Student: Which surface does this minibinder cover on its target, a DUF7674 family protein from Gammaproteobacteria?

The target sequence is: MIVNENCMKLILNKVPEFELAWQAHLEFWGDEKAGLSNDLSEFASYLVDNIETLSIDKRQDIFLFIETCLNEGDESVKDAVATCLLENLLNAVSEGRVDSKLFVNLLGQESKKFCKSWDEFTGVKTPGL

The 92-residue starting binder is: SDAFKALALRMFLERIEELKKGMSPESVKAFEEKVKKVFEEVLALDVEPAEDGRTPEDIKVYMILAGLDKVIDEAKAEIAKEKAEKKKLGLN

Structure prediction before any mutation:
Amino acid sequence: MIVNENCMKLILNKVPEFELAWQAHLEFWGDEKAGLSNDLSEFASYLVDNIETLSIDKRQDIFLFIETCLNEGDESVKDAVATCLLENLLNAVSEGRVDSKLFVNLLGQESKKFCKSWDEFTGVKTPGL
Amino acid sequence: SDAFKALALRMFLERIEELKKGMSPESVKAFEEKVKKVFEEVLALDVEPAEDGRTPEDIKVYMILAGLDKVIDEAKAEIAKEKAEKKKLGLN
Repeated sequence: MIVNENCMKLILNKVPEFELAWQAHLEFWGDEKAGLSNDLSEFASYLVDNIETLSIDKRQDIFLFIETCLNEGDESVKDAVATCLLENLLNAVSEGRVDSKLFVNLLGQESKKFCKSWDEFTGVKTPGL
Repeated sequence: SDAFKALALRMFLERIEELKKGMSPESVKAFEEKVKKVFEEVLALDVEPAEDGRTPEDIKVYMILAGLDKVIDEAKAEIAKEKAEKKKLGLN
């Protein structure tokens, strides 16, 4: 079960390369709790900045984890992964900061469903969807 | 859908509430005014429906989300700057 309390630990286990950015994020928040929404937004920023250099295997692992969160996460995890991670990634695509070809074929069924709904809401078509 | 828009907005508001916990009362007031201004300015606009079927409400909600994202980014940058200056002085 993926819950609010373990979601970021699981991401850090799968993407140890995120650790430097994560430590800077923790330093920013100090003794205050950022909350899962801010935590996942930080990972989204990392992903946007680094997806071009991540191996295909690493990208597959990340997007499989995203799909797992949408299927097996509690409601708070599902909500945050959809809006603070996938939404941010799609906004980066529409702004020309990310090439969607790097991930559209890696999206699971629930991930695709959310991304198509977001495109309908924004009026912007993500290439490959 | 209305549920989709409500979810997106709620998640931004949750991020905003967490940021406020680390701010002085003066900074909270300034931050809240910037957030309020995003809503006020967008809601006052006359927006035409898009030809692709998006309603004025859909367009305004997206404009609000974009504005909140910018306000959050600016607040985080200001907090980071303040913390860096405080740390520099503390190391002296």

Tutor: Every structure and outcome here is computed rather than measured. The binder's first and third helices cover two aromatic patches on the target, one around F28 and W29 and another around W118 and F121. The site also includes polar S37 and N38 and acidic E27, E42 and D79. Each step is compared with the baseline, meaning the best design so far.

Student: Binder R15, in helix 1, lies against target S37 and N38 and hydrogen-bonds to N38. Does R15Y gain affinity?

Tutor: No, predicted affinity falls sharply, and no reliable bound arrangement emerges. A rigid ring probably cannot reproduce arginine's flexible reach and hydrogen bonding.

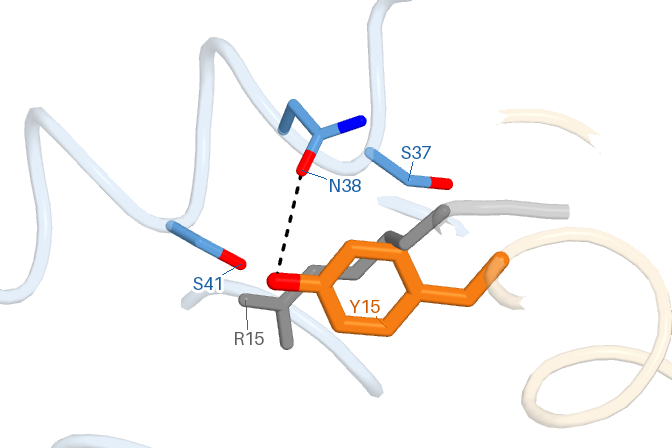
R15Y near target S37, N38 and S41, with the old side chain gray, the new one orange and target residues blue. Here and below, any dashes link polar atoms that lie close in one sampled model; some don't hold up in repeat predictions, and the text doesn't count them.

Student: Binder K21, in helix 1, only grazes target E32. Would K21L outcompete the baseline?

Tutor: No, it is expected to lose badly, and its placement is uncertain. Positive charge near E32 may matter, but so light a contact hardly explains the loss.

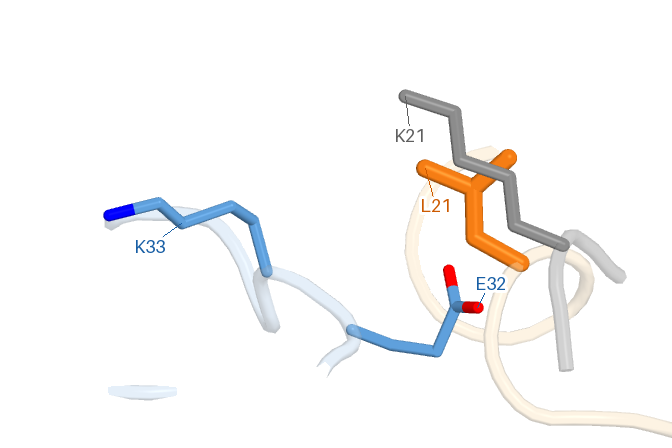
K21L beside target E32 and K33.

Student: Binder K87, in helix 3, forms a salt bridge with target E27. Does K87Y make a better or a worse binder?

Tutor: A worse one, by prediction, with no dependable pose. The likely cost is the charge pairing, which neutral tyrosine cannot supply.

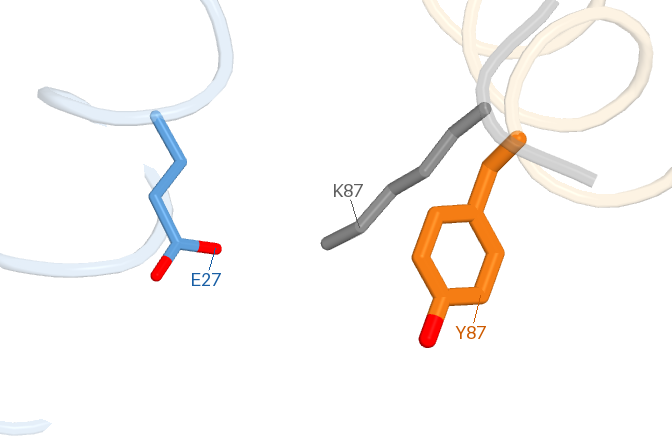
K87Y beside target E27.

Student: A turn earlier, binder K83 hydrogen-bonds to the backbone of target F28. How does K83F affect the bound state?

Tutor: The modelled bound state is strongly destabilised, and its geometry is unclear. Phenylalanine's side chain cannot donate a hydrogen bond, so an anchor is probably lost.

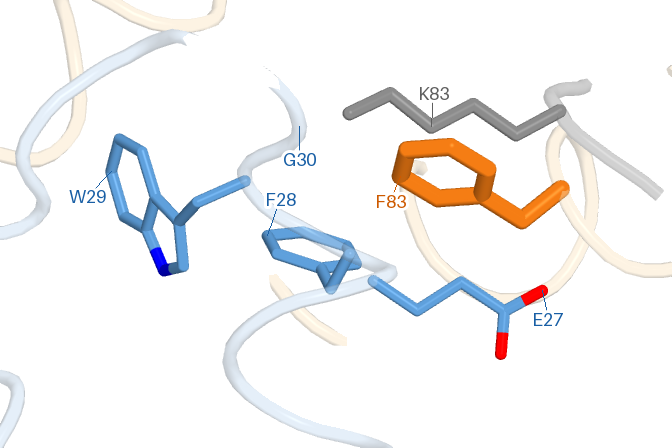
K83F with target E27, F28, W29 and G30.

Student: Binder D58, in helix 3, brushes target F121. Is D58S a gain-of-affinity change?

Tutor: No, computed affinity is about the same. Serine touches F121 just as lightly, suggesting that the negative charge contributes little.

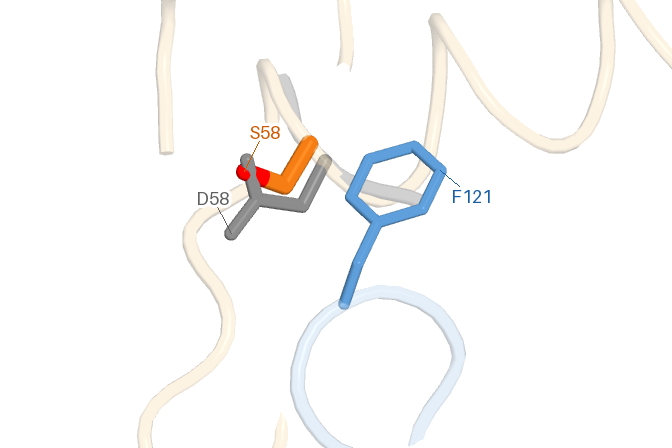
D58S beside target F121.

Student: Back at binder R15, with its contact to target S37 and hydrogen bond to N38, would R15L beat the baseline?

Tutor: No, it is predicted to lose heavily and cannot be placed with confidence. Leucine offers only hydrocarbon, which presumably suits this polar patch poorly.

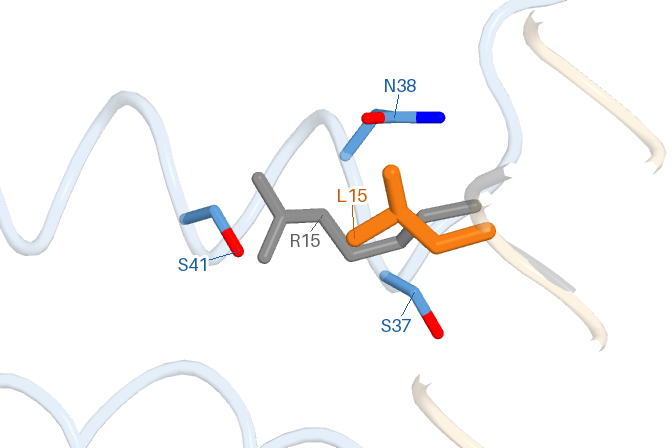
R15L with target S37, N38 and S41.

Student: Binder E18, in helix 1, rests against target W29 and A34. Is the binder better or worse with E18D?

Tutor: Neither; predicted binding stays comparable. The shorter aspartate only skims target W29, A34, G35 and N38, so glutamate's closer packing seems to bring little net benefit.

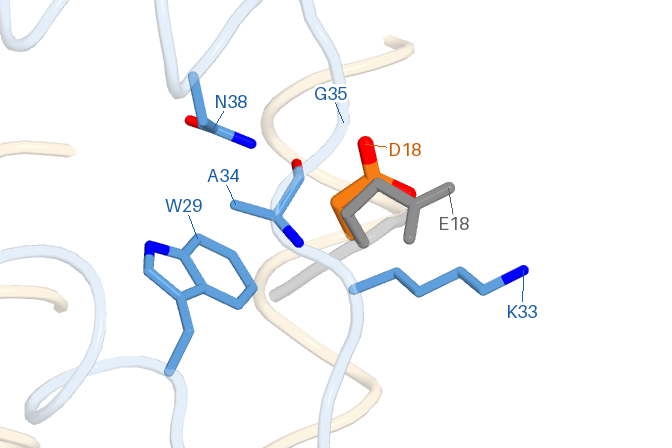
E18D with target W29, A34, G35 and N38.

Student: Binder K5, early in helix 1, leans on target F121. What does K5V do to the bound state?

Tutor: Its computed stability is essentially unaltered. Valine also meets F121, probably standing in for lysine's hydrocarbon stem.

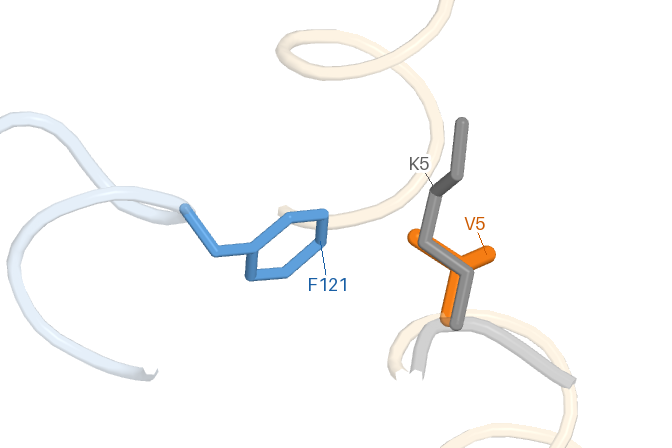
K5V beside target F121.

Student: Binder D73, in helix 3, has no lasting contact with the target. Does D73A raise affinity?

Tutor: No, expected affinity stays level. Alanine makes no consistent contact either, as fits a position outside the interface.

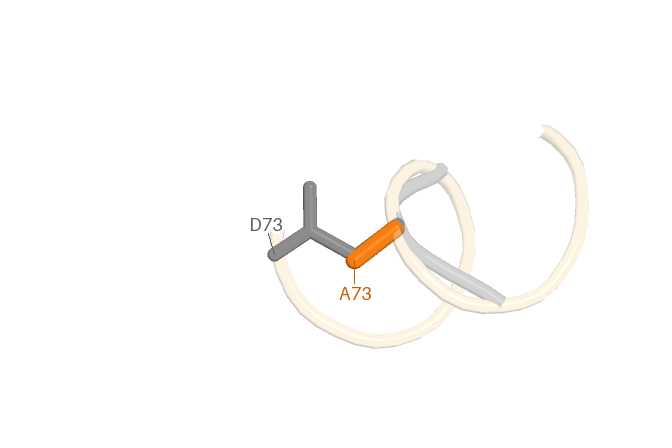
D73A, with no target residue near enough to draw.

Student: Would D58F, replacing the binder aspartate that grazes target F121, outcompete the baseline?

Tutor: No, it is predicted to lose, and no trustworthy pose emerges. Since serine is tolerated here, the ring's bulk is a likelier problem than the missing charge.

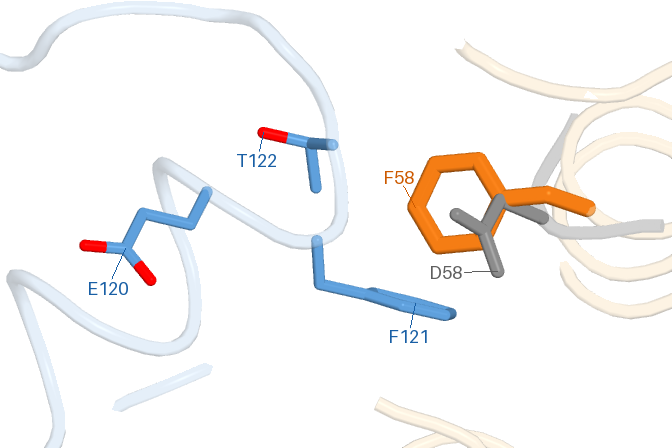
D58F with target E120, F121 and T122.

Student: Binder A80, in helix 3, sits against target F28. Does A80Y improve or worsen the binder?

Tutor: It worsens predicted binding and leaves the arrangement uncertain. Alanine probably allows a close approach to F28 that tyrosine obstructs.

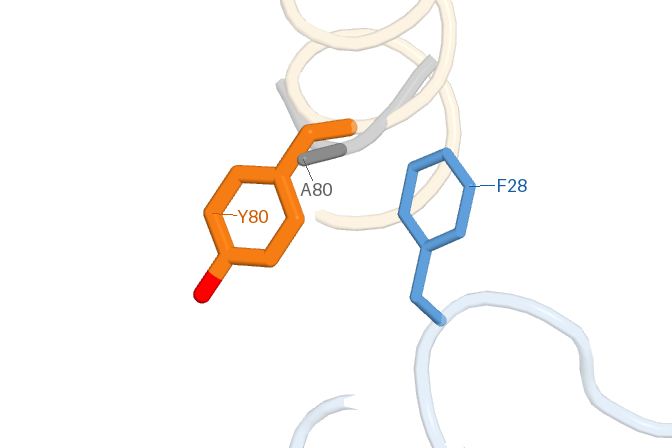
A80Y beside target F28.

Student: Returning to binder E18, against target W29 and A34, how would you characterise the effect of E18Q on the bound state?

Tutor: The modelled complex is stabilised, so E18Q joins the baseline. Glutamine meets the same residues, so the contacts alone do not explain the gain. Removing a charge while keeping the length may suit this acidic target; aspartate, which stays charged, brings no such benefit.

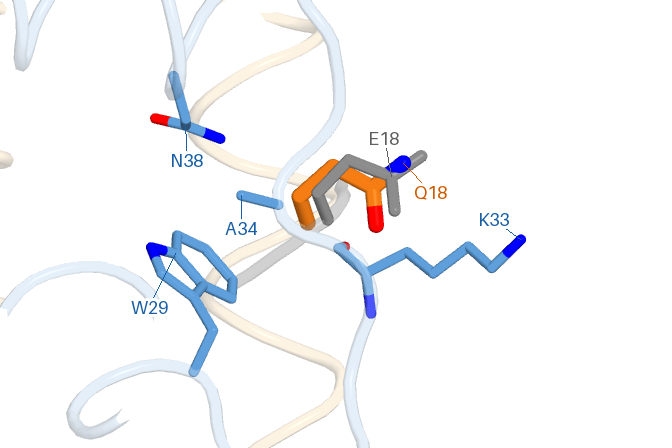
E18Q with target W29, K33, A34 and N38.

Student: Binder R15 still lies against target S37 and N38, and now hydrogen-bonds to S41 as well as N38. Does R15H gain affinity?

Tutor: No, predicted affinity drops steeply. Histidine keeps the packing and hydrogen bond with N38 but loses S37 and S41. Binder M11 also leaves target C84, and binder K76 loses its salt bridge to target E42. Together with tyrosine and leucine, this suggests that the site favors arginine's combination of length, charge and hydrogen-bond donors.

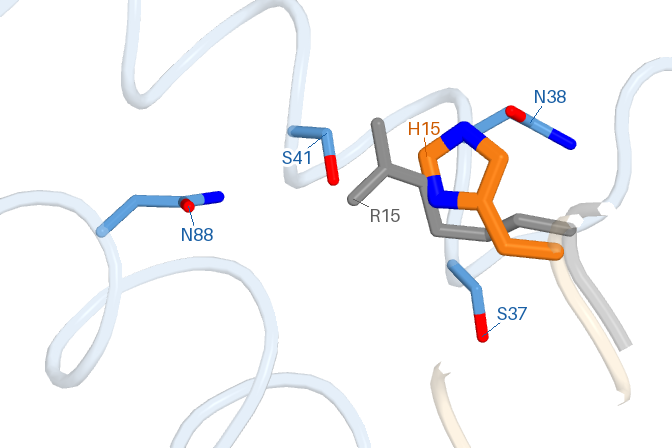
R15H with target S37, N38, S41 and N88.

Student: Binder G22, in helix 1, makes no persistent target contact. Would G22L win against the baseline?

Tutor: Yes, by a wide predicted margin, and it is carried forward with E18Q. Leucine nestles against target F28, W29 and E32, and binder K21 now rests on E32 too. Some packing disappears: binder F4 with target F114, binder M11 with target T83, and binder Q18 with target A34. Covering the aromatic patch probably outweighs that, and leucine may also steady the helix better than glycine.

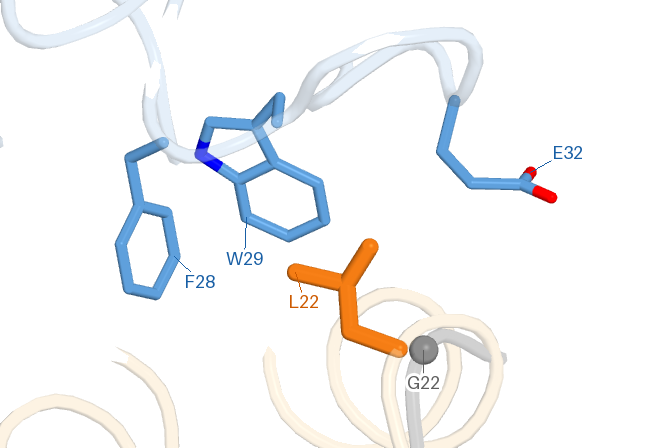
G22L with target F28, W29 and E32.

Student: Binder A8, in helix 1, lightly touches target T83, E87 and W118. Does A8H give a better or a worse binder?

Tutor: Neither; the prediction is comparable. Histidine fits against target T83, F114 and W118 and hydrogen-bonds to E87. Binder M11 trades target C84 for D79 and T83, binder Y62 gains target W118, and binder L65 loses target F121. These shifts, or the cost of burying a polar ring, may cancel the benefit of the added contacts.

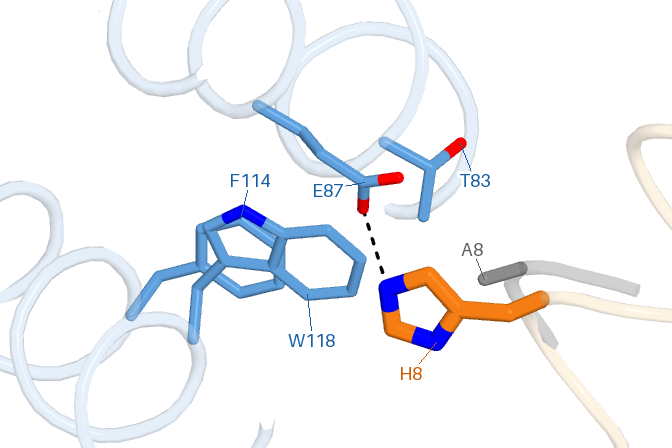
A8H with target T83, E87, F114 and W118.

Student: Binder V61, in helix 3, presses on target F121. What is the impact of V61L on the bound state?

Tutor: It is predicted to be stabilised, and V61L enters the baseline. Leucine keeps the F121 contact. Binder F4 regains target F114, and binder A8 and Y62 settle against target W118, although binder R10 loses its salt bridge to target D79. The longer, more helix-friendly side chain may seat the binder better on this aromatic patch.

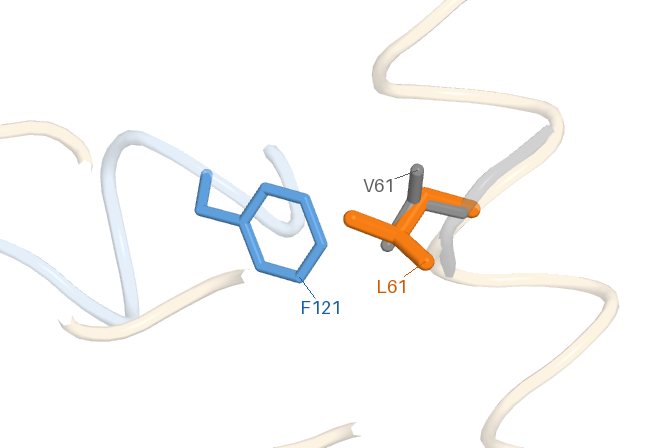
V61L beside target F121.

Student: Binder L7, in helix 1, lies against target D79 and T83. Does L7R increase affinity?

Tutor: No, computed affinity hardly moves. Arginine stays against D79 and forms a salt bridge with it, while the T83 contact passes to binder A8. The charge pair may only repay the cost of shedding water.

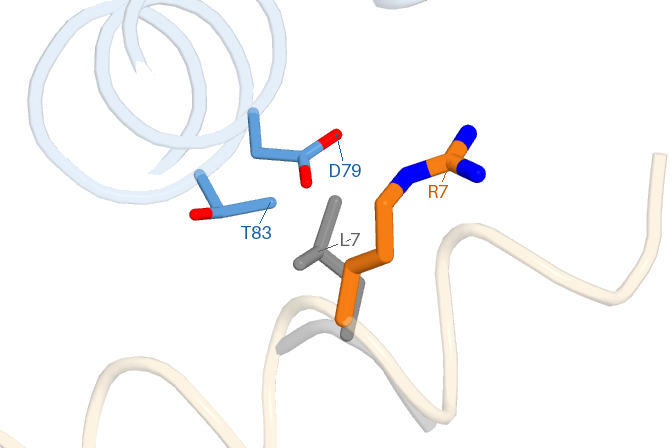
L7R with target D79 and T83.

Student: Binder M11, a turn further along, contacts target C84. Would M11Q outcompete the baseline?

Tutor: Plausibly not; they are predicted to be evenly matched. Glutamine keeps C84 and adds a hydrogen bond to target S37, perhaps just making up for its lower hydrophobicity.

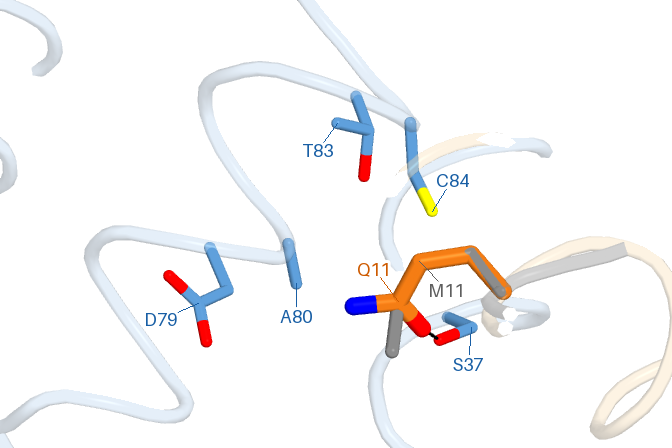
M11Q with target S37, D79, T83 and C84.

Student: Which design comes out best overall?

Tutor: The one carrying E18Q, G22L and V61L. It is predicted to bind far better than the start, and its interface is modelled with confidence.

Its sequence is: SDAFKALALRMFLERIEQLKKLMSPESVKAFEEKVKKVFEEVLALDVEPAEDGRTPEDIKLYMILAGLDKVIDEAKAEIAKEKAEKKKLGLN

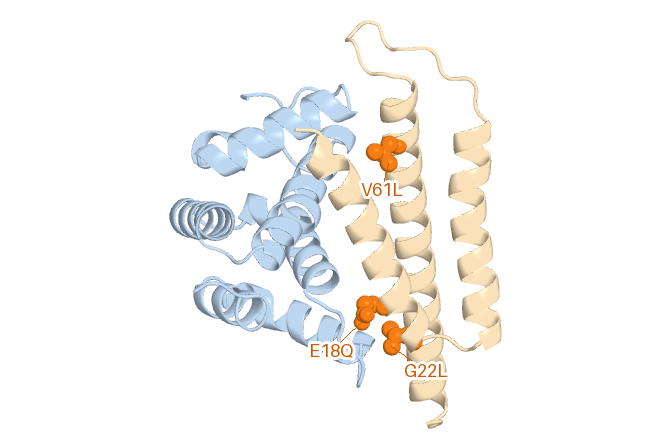
The whole final complex, with the target pale blue, the binder pale orange and the side chains from E18Q, G22L and V61L as orange spheres.

Student: What does this target want from a binder?

Tutor: The predictions favor hydrophobic cover on both aromatic patches. Binder L19 and L22 cover target F28 and W29, with binder I79 and a small A80 also against F28. Binder F4, L61, Y62 and L65 cover the patch around target W118 and F121. Leucine is directly supported at 22 and 61, whereas the roles of 4, 19, 62, 65 and 79 rest on modelled contacts alone.

Among the binder's polar positions, the predictions favor arginine at 15 for target S37, N38 and S41, and neutral glutamine over an acid at 18. They also favor keeping lysine at 21, 83 and 87, facing target E32, the F28 backbone and E27 respectively.

Binder positions 5, 7, 8, 11 and 73 accept the changes tried without predicted gain, even where a new hydrogen bond or salt bridge appears. The predictions argue against replacing R15, swapping those lysines for hydrophobic or aromatic residues, and putting large rings at 58 or 80, even though a target ring lies nearby.